Substitutions in a minibinder against an NlpC/P60 domain-containing protein

The target is an NlpC/P60 domain-containing protein from Gammaproteobacteria.

Target sequence: MNTVPKHTQEHILALARRCLLTPFRHQGRQIGIGLDCAGVAFYILDQLGLPYTDLTGYPRTPYKGMLKAAMDAQPSLRPVATPEPGDILLMRITRAPQHVAIYSGLIDGHPHIIHSYSTVEKVVEHVIDADWRARIIQAYRITP

Starting binder sequence: SGREEFFRHLGLMARVLMPGLKAERRELERRLRALAGKPTAAIRAEAERFFDEQAAKSSDPARWRLRKRSMLRQIHVAGRYFQ

Computed backbone of the complex, before any changes:
Amino acid sequence: MNTVPKHTQEHILALARRCLLTPFRHQGRQIGIGLDCAGVAFYILDQLGLPYTDLTGYPRTPYKGMLKAAMDAQPSLRPVATPEPGDILLMRITRAPQHVAIYSGLIDGHPHIIHSYSTVEKVVEHVIDADWRARIIQAYRITP
Amino acid sequence: SGREEFFRHLGLMARVLMPGLKAERRELERRLRALAGKPTAAIRAEAERFFDEQAAKSSDPARWRLRKRSMLRQIHVAGRYFQ
């Protein structure tokens, strides 16, 4: 496969949007029942039939660099400099990279993310302002 | 209940969209919950009025208009989901 077509990006976002309002559950992997932040990403990879290494047994707050190392090691992800719709974003919530979200592109001209976010108790899609954009550490493209 | 889940969701999203604006979030919640017995369209209209009022008195009205659009999208999604 030479490139990731735009309609594949649209398919990724459709899968992410199927997750909306699924309750947050630590290590949850079941759409509609419970997903954590990694669970959304793995749901998408699973539905696309792409290989991935699941992160089981991790604490609610992954230890220093654990999540970045796991993302860097994923067989179906590559790091990219500029986010495009459908990319997975590694983010800091406090001081450490402890979160992932899906970049869902522009809605009414403003960038948005989809993520299972414990603070809001469920999978949500919301705008990212300058404060949210500052939390992005690395974007990863889903590639076969 | 579905209606309580609806208002809980809006309150949590207000924390995301209006960080550090505790008084504004409390006022929004008060105004929307006062309409709990009304259709979602009435709740949406009240949210529009709230954000328009905030934008009119703010030194950064564009940021309040973005918050408005974002909250209205949340009202739409949650209104369909938590019926």
């Amino acid at each position: 496969m030479n490139t990731v077509p735009k309609h594949t990006q649209e398919h990724i976002l459709a899968l992410a949007r199927r997750c909306l309002l699924t309750p947050f559950r630590h290590q949850g992997r079941q759409i509609g029942i419970g997903l954590d932040c990694a669970g959304v990403a793995f749901y998408i990879l699973d539905q696309l039939g792409l290989p991935y290494t699941d992160l089981t047994g991790y604490p609610r707050t992954p230890y220093k660099g654990m999540l970045k190392a796991a993302m860097d090691a994923q067989p179906s992800l590559r790091p990219v400099a500029t986010p495009e719709p459908g990319d997975i974003l590694l983010m800091r919530i406090t001081r450490a990279p402890q979160h992932v979200a899906i970049y869902s592109g522009l809605i009414d001209g403003h960038p948005h993310i989809i993520h299972s976010y414990s603070t809001v108790e469920k999978v949500v899609e919301h705008v990212i302002d300058a404060d949210w954009r500052a939390r992005i550490i690395q974007a990863y493209r889903i590639t076969p | 209940s579905g209606r309580e889940e609806f208002f809980r969701h809006l309150g949590l999203m207000a924390r995301v969209l209006m960080p550090g604006l505790k008084a504004e979030r409390r006022e929004l919640e008060r105004r929307l919950r006062a309409l709990a017995g009304k259709p979602t369209a009435a709740i949406r209209a009240e949210a529009e009025r709230f954000f328009d009022e905030q934008a009119a008195k703010s030194s950064d009205p564009a940021r309040w208009r973005l918050r408005k659009r974002s909250m209205l999208r949340q009202i739409h999604v949650a209104g369909r989901y938590f019926q």

Nothing here has been measured; all structures and outcomes are computed predictions.

Is R63I, in helix 4 of the starting binder, harmful or helpful?

Result: Neither, apparently, as predicted binding stays about the same. Binder Arg63 forms a salt bridge with target Asp129, whereas the uncharged isoleucine finds no steady partner. The bridge therefore seems dispensable. The starting design remains the baseline, the best design so far, on which each new mutant is built.

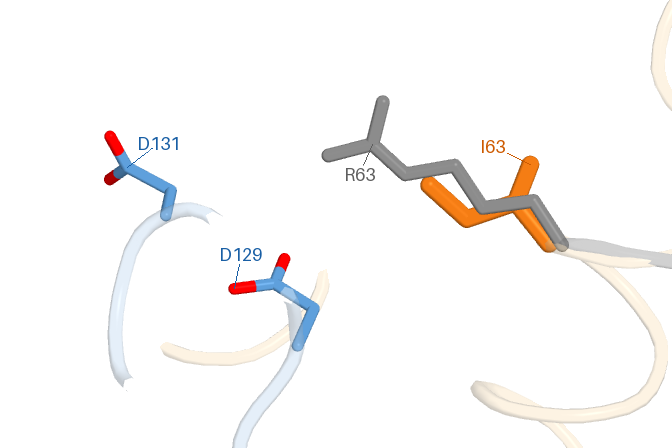
R63I beside target Asp129 and Asp131, with the old side chain in gray, the new one in orange and target residues in blue. In every panel, a dashed line is a polar contact in that particular model; some don't hold up in repeat predictions, and the text doesn't count them.

If H9R and V16H in helix 1 and R63N in helix 4 were the only differences from the baseline, would binding remain the same?

Result: No, it is predicted to fall sharply. In the baseline, binder His9 rests against target Lys122, binder Val16 meets target His126, and binder Arg63 pairs with target Asp129. The mutant cannot be placed reliably, so its contacts are unknown. An arginine beside a lysine could cause repulsion, but the three effects cannot be separated. None of the substitutions is kept.

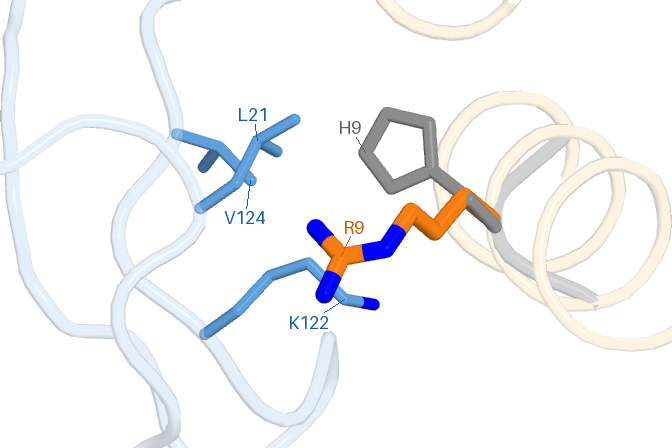
H9R, overlaid on the baseline's pose, near target Leu21, Lys122 and Val124.

Would L12R and L17I in helix 1, together with R69K in helix 4, disrupt binding to the target?

Result: Yes, modelled binding is weaker. Binder Arg12 keeps the leucine's contacts with target Val120 and Glu121 and adds a salt bridge to the latter. Binder Ile17 loses a faint contact with target Val127, and binder Lys69 only grazes target Asp108, where arginine hydrogen-bonds to target His110. A new salt bridge evidently does not ensure a better design, and the baseline stands.

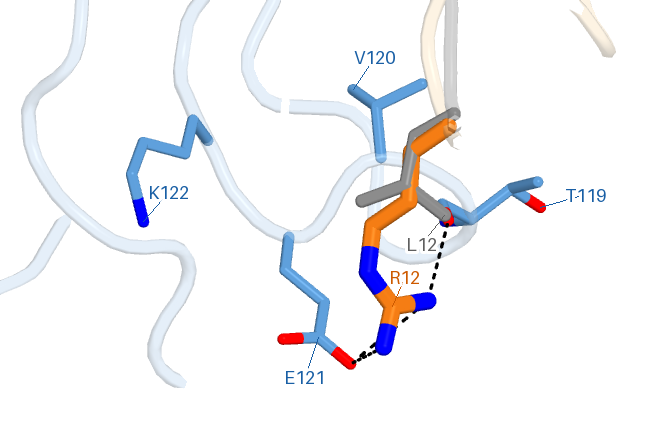
L12R with target Thr119, Val120, Glu121 and Lys122.

Does combining H9Q in helix 1 with R73E and Y81R in helix 4 reduce the binder's affinity for the target?

Result: Yes, predicted affinity drops steeply. Before the change, binder His9 and Tyr81 lie against target Lys122 and Leu21, respectively. Binder Arg73 touches target Ile107 and pairs with target Glu125, although it sits near the like charge of target Arg17. The mutant reverses one charge and adds another, but it has no trustworthy bound structure to show which change matters. It is discarded.

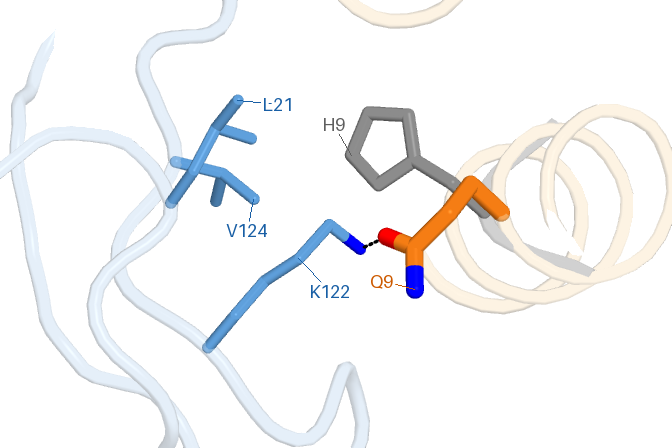
H9Q near target Leu21, Lys122 and Val124.

How would L66M, in helix 4, change the interaction with the target?

Result: It is predicted to strengthen it. Leucine and methionine both lie against target His110 and Val127, so the contacts alone do not explain the gain. The flexible, unbranched methionine may simply fit this surface more comfortably. L66M is carried forward into the baseline.

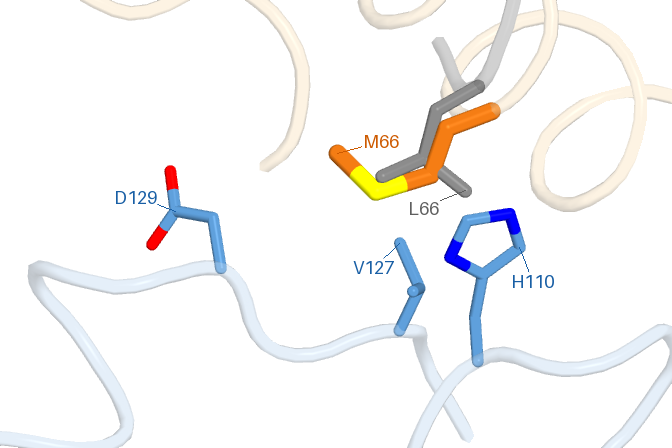
L66M with target His110, Val127 and Asp129.

Would R8Q and M13F in helix 1, along with R69K in helix 4, help or hurt the interaction?

Result: Neither, really, according to the prediction. Binder Gln8 gives up the salt bridge to target Glu121. Binder Phe13 keeps target Val124 and His126 but loses Val120, while binder Lys69 trades packing against target Asp108 for light contact with it and target His110.

Elsewhere, binder Arg15 reaches target Thr119, the backbone of binder Val16 hydrogen-bonds to target Trp132, and binder Ser70 bonds to the backbone of target Val127. Binder Gln74 loses its bond to the backbone of target Glu125. Gains and losses may cancel, and the baseline is unchanged.

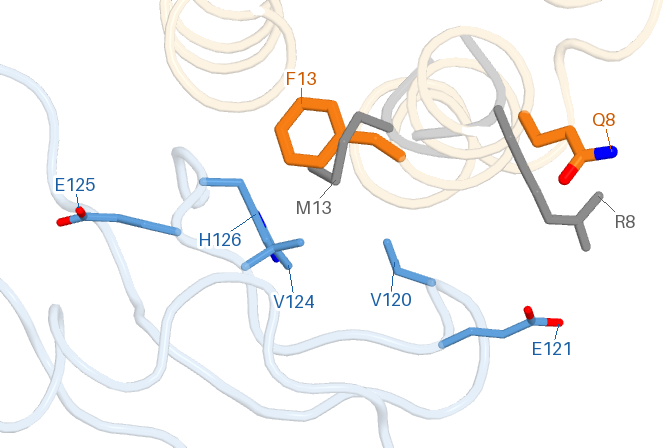
M13F and R8Q with target Val120, Glu121, Val124, Glu125 and His126.

Is S70L, in helix 4, harmful or helpful?

Result: Very harmful, the prediction suggests. The binder's small Ser70 sits against target Val127, and with leucine there, no dependable binding arrangement emerges. A likely reason is space: a bulky side chain can hold a helix off the target even when its neighbor is nonpolar. Serine stays.

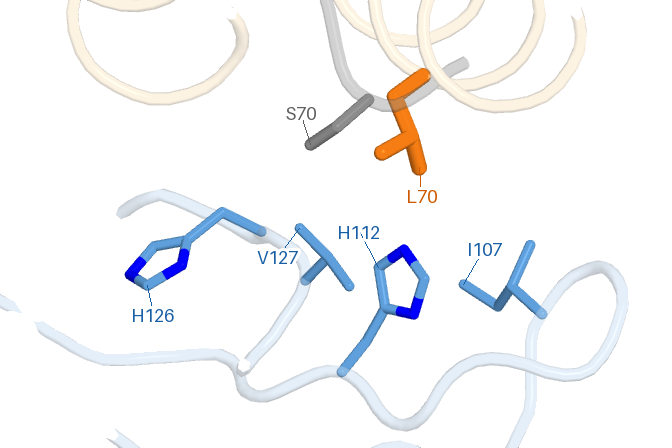
S70L among target Ile107, His112, His126 and Val127.

If the baseline changed only by H9Y and L12F in helix 1 and Y81D in helix 4, would binding remain the same?

Result: No, a large decrease is expected. In the baseline, binder His9 meets target Lys122, binder Leu12 covers target Val120 and Glu121, and binder Tyr81 covers target Leu21. The mutant's position is too uncertain to assign contacts. Larger rings may crowd helix 1, or aspartate may suit the nonpolar target leucine poorly, but neither idea is tested alone. All three are dropped.

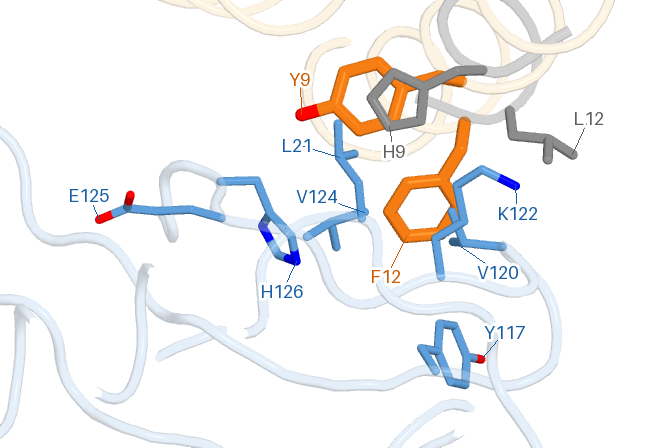
H9Y and L12F with nearby target residues, including Leu21, Val120, Lys122 and Val124.

Would H9F, in helix 1, disrupt binding to the target?

Result: No, predicted binding looks undisturbed. Phenylalanine keeps the histidine's contact with target Lys122 and also reaches target Leu21 and Val124. A nonpolar ring of similar size seems to suit these neighbors, yet the extra contact brings no clear benefit. The baseline retains histidine.

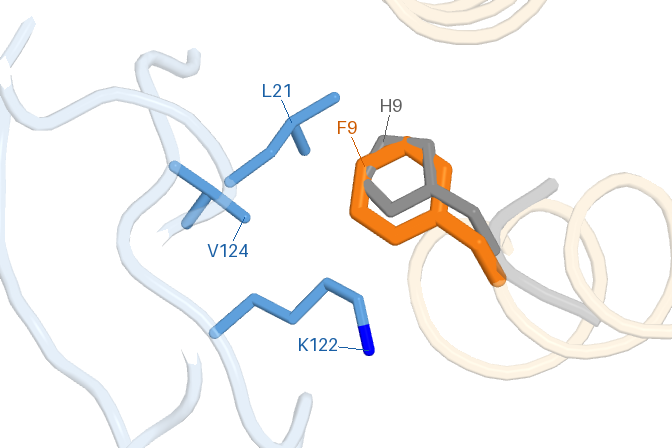
H9F beside target Leu21, Lys122 and Val124.

Does M13A, in helix 1, reduce the binder's affinity for the target?

Result: Yes, computed affinity falls greatly. Binder Met13 spans target Val120, Val124 and His126, whereas the alanine mutant has no convincing placement on the target. A lone methyl group is probably too short to cover this largely nonpolar patch. Since nothing else changes, the methionine looks like an anchor, and it is retained.

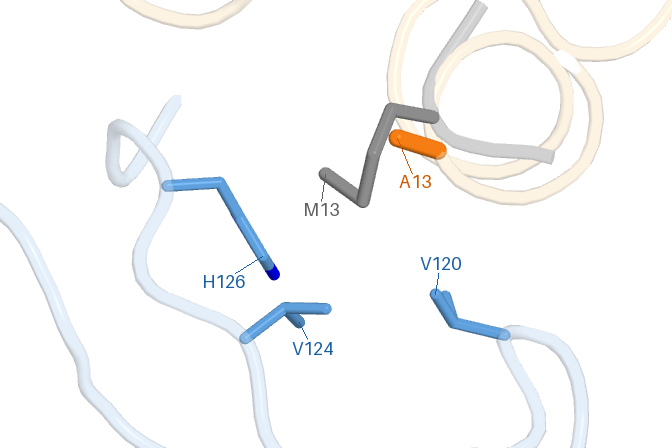
M13A facing target Val120, Val124 and His126.

How would R69M, R73Q and F82L, all in helix 4, change the interaction with the target?

Result: Together they are expected to strengthen it. Where binder Arg69 leans only on target Asp108, methionine also spreads over target His110, His112 and Val127. Binder Gln73 loses the salt bridge to target Glu125 but removes a positive charge near target Arg17, and just brushes target Ile107, His112, Glu125 and His126. Binder Leu82 lacks the phenylalanine's contact with target Leu21.

Meanwhile, binder Ser70 gains a hydrogen bond to the backbone of target Val127, and binder His9 leaves target Lys122. Broader packing and less repulsion are plausible causes, though no single substitution can take the credit. All three join L66M in the baseline.

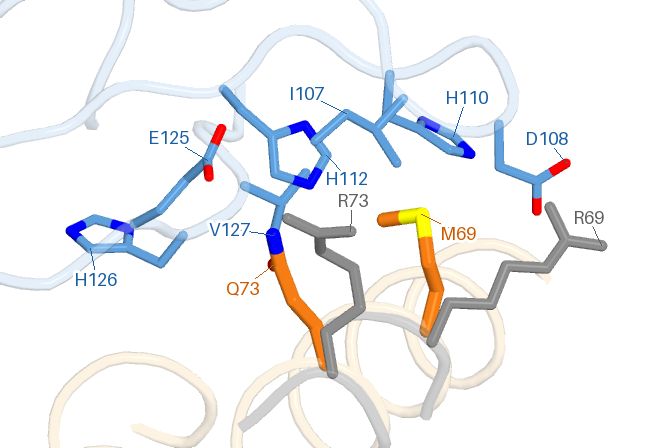
R69M and R73Q with target Ile107, Asp108, His110, His112, Glu125, His126 and Val127.

Would R8Y, in helix 1, help or hurt the interaction?

Result: Neither, really; modelled binding hardly moves. Tyrosine replaces the salt bridge to target Glu121 with a hydrogen bond and packing against the same residue, and binder His9 regains target Lys122. A positive charge seems unnecessary here. The substitution is not adopted.

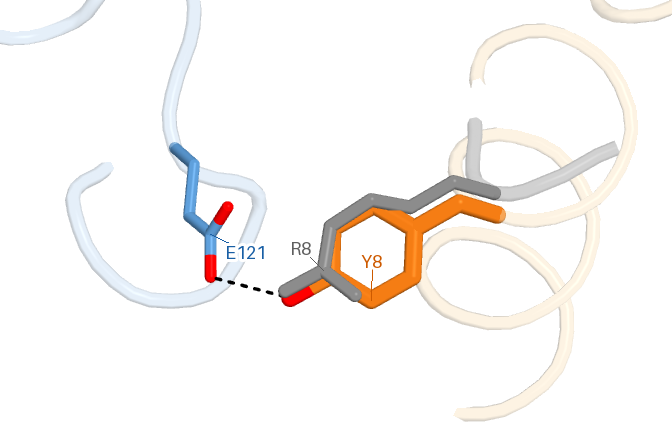
R8Y next to target Glu121.

Is V16S, in helix 1, harmful or helpful?

Result: Harmful, apparently, with weaker predicted binding. Binder Val16 nestles against the rings of target His126 and Trp132, while serine only skims target Tyr117 and Val120. Binder His9 recovers target Lys122, but binder Arg63 loses its bridge to target Asp129, and binder Met69 and Ser70 lose their packing against target Val127. A small polar group probably fills this aromatic site poorly, so valine stays.

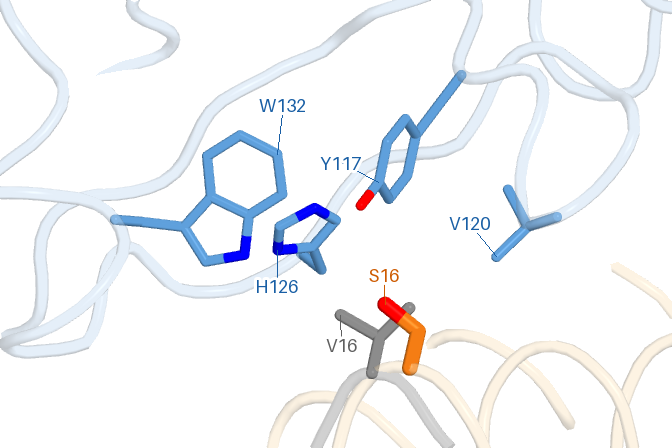
V16S among target Tyr117, Val120, His126 and Trp132.

If R26E in helix 2 and Q73E and Y81R in helix 4 were the only differences from the baseline, would binding remain the same?

Result: Yes, it is predicted to stay roughly level. Binder position 26 has no lasting target contact either way. Binder Glu73 replaces the glutamine's glancing contacts with a hydrogen bond to target His112. Binder Arg81 still lies against target Leu21 and adds a hydrogen bond to the backbone of target Leu20.

Binder Glu73 and Arg81 also occur in the much poorer H9Q mutant, so their effect may depend on the surrounding sequence, or H9Q may account for that loss. The baseline does not change.

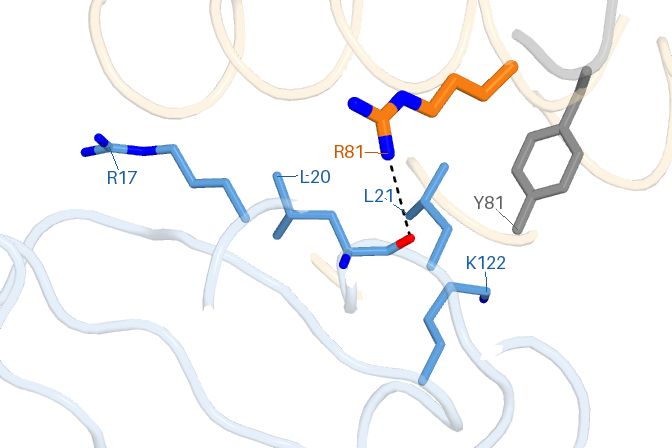
Y81R with target Arg17, Leu20, Leu21 and Lys122.

Would Y81I, in helix 4, disrupt binding to the target?

Result: No, computed binding appears much the same. Isoleucine contacts target Leu21 as tyrosine does, suggesting that this spot needs neither the ring nor its hydroxyl group. With no clear gain, tyrosine remains.

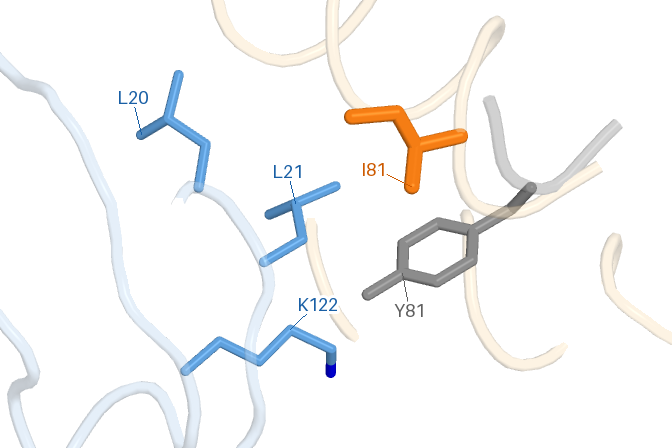
Y81I beside target Leu20, Leu21 and Lys122.

Does V16M, in helix 1, reduce the binder's affinity for the target?

Result: No, predicted affinity seems steady. Methionine keeps target His126 and exchanges target Trp132 for Tyr117 and Val120. Binder His9 picks up target Lys122, while binder Arg63 loses its bridge to target Asp129 and binder Ser70 its packing against target Val127. V16S shares those losses, so its decline more likely involves the missing nonpolar packing at binder position 16. The baseline keeps valine.

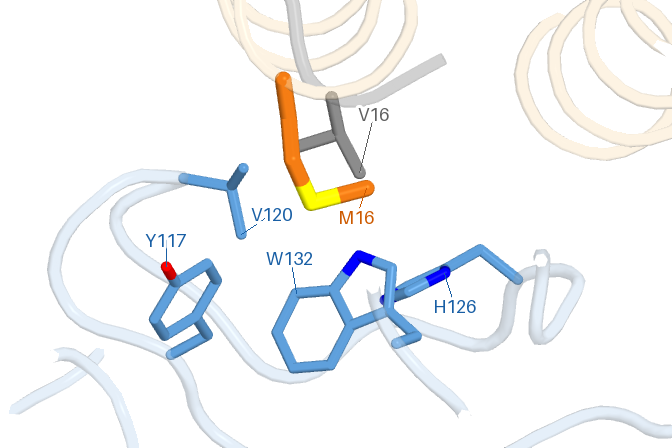
V16M among target Tyr117, Val120, His126 and Trp132.

How would R8Y in helix 1, combined with V77W and R80F in helix 4, change the interaction with the target?

Result: It is predicted to weaken it greatly. Binder Tyr8 again replaces the salt bridge to target Glu121 with a hydrogen bond and packing, and binder His9 regains target Lys122. Binder Trp77 lies against target Glu125 instead of Leu21. Binder Phe80 loses both the arginine's hydrogen bond to the backbone of target Leu20 and its contact with target Leu21. As R8Y alone is neutral, the damage probably comes from one or both helix 4 substitutions. The mutant is rejected.

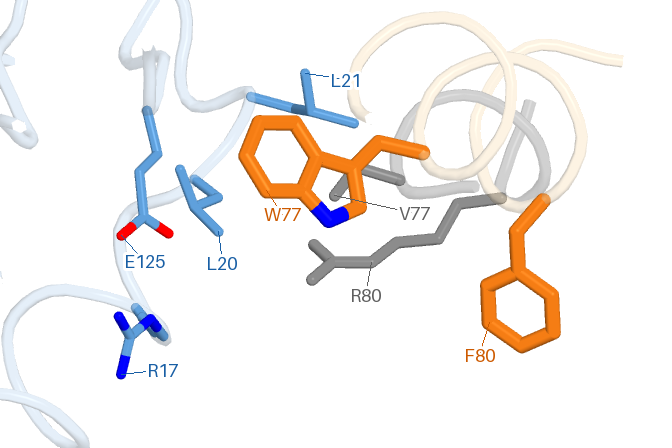
V77W and R80F with target Arg17, Leu20, Leu21 and Glu125.

The best design overall carries L66M, R69M, R73Q and F82L: SGREEFFRHLGLMARVLMPGLKAERRELERRLRALAGKPTAAIRAEAERFFDEQAAKSSDPARWRMRKMSMLQQIHVAGRYLQ

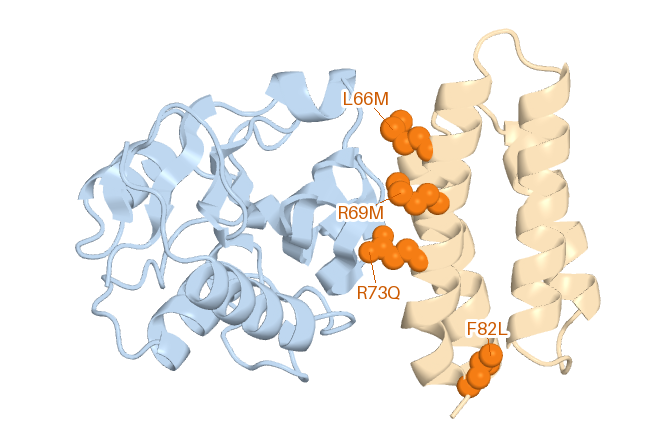
The final complex, with the target in pale blue, the binder in pale orange and side chains that differ from the start as orange spheres.

Against this target, the predictions favor well-fitted nonpolar side chains on two binder helices. In helix 1, binder position 13 needs enough bulk to reach target Val124 and His126, as methionine does. Binder position 16 prefers valine or methionine against target His126, and binder Leu12 lies alongside on target Val120 and Glu121.

In helix 4, they favor methionine at binder position 66, against target His110 and Val127, and the combination of binder Met69, Gln73 and Leu82. Binder position 70 seems best kept small, with serine bonding to the target backbone, as binder Gln74 also does. Binder Val77 and Arg80 are worth preserving together over target Leu21, where binder position 81 accepts tyrosine or isoleucine.

The salt bridges from binder Arg8 and Arg63 each appear replaceable, and added contacts do not by themselves improve predicted binding. The changes to avoid in the binder are alanine at 13, serine at 16, leucine at 70, and large aromatic rings at both 77 and 80.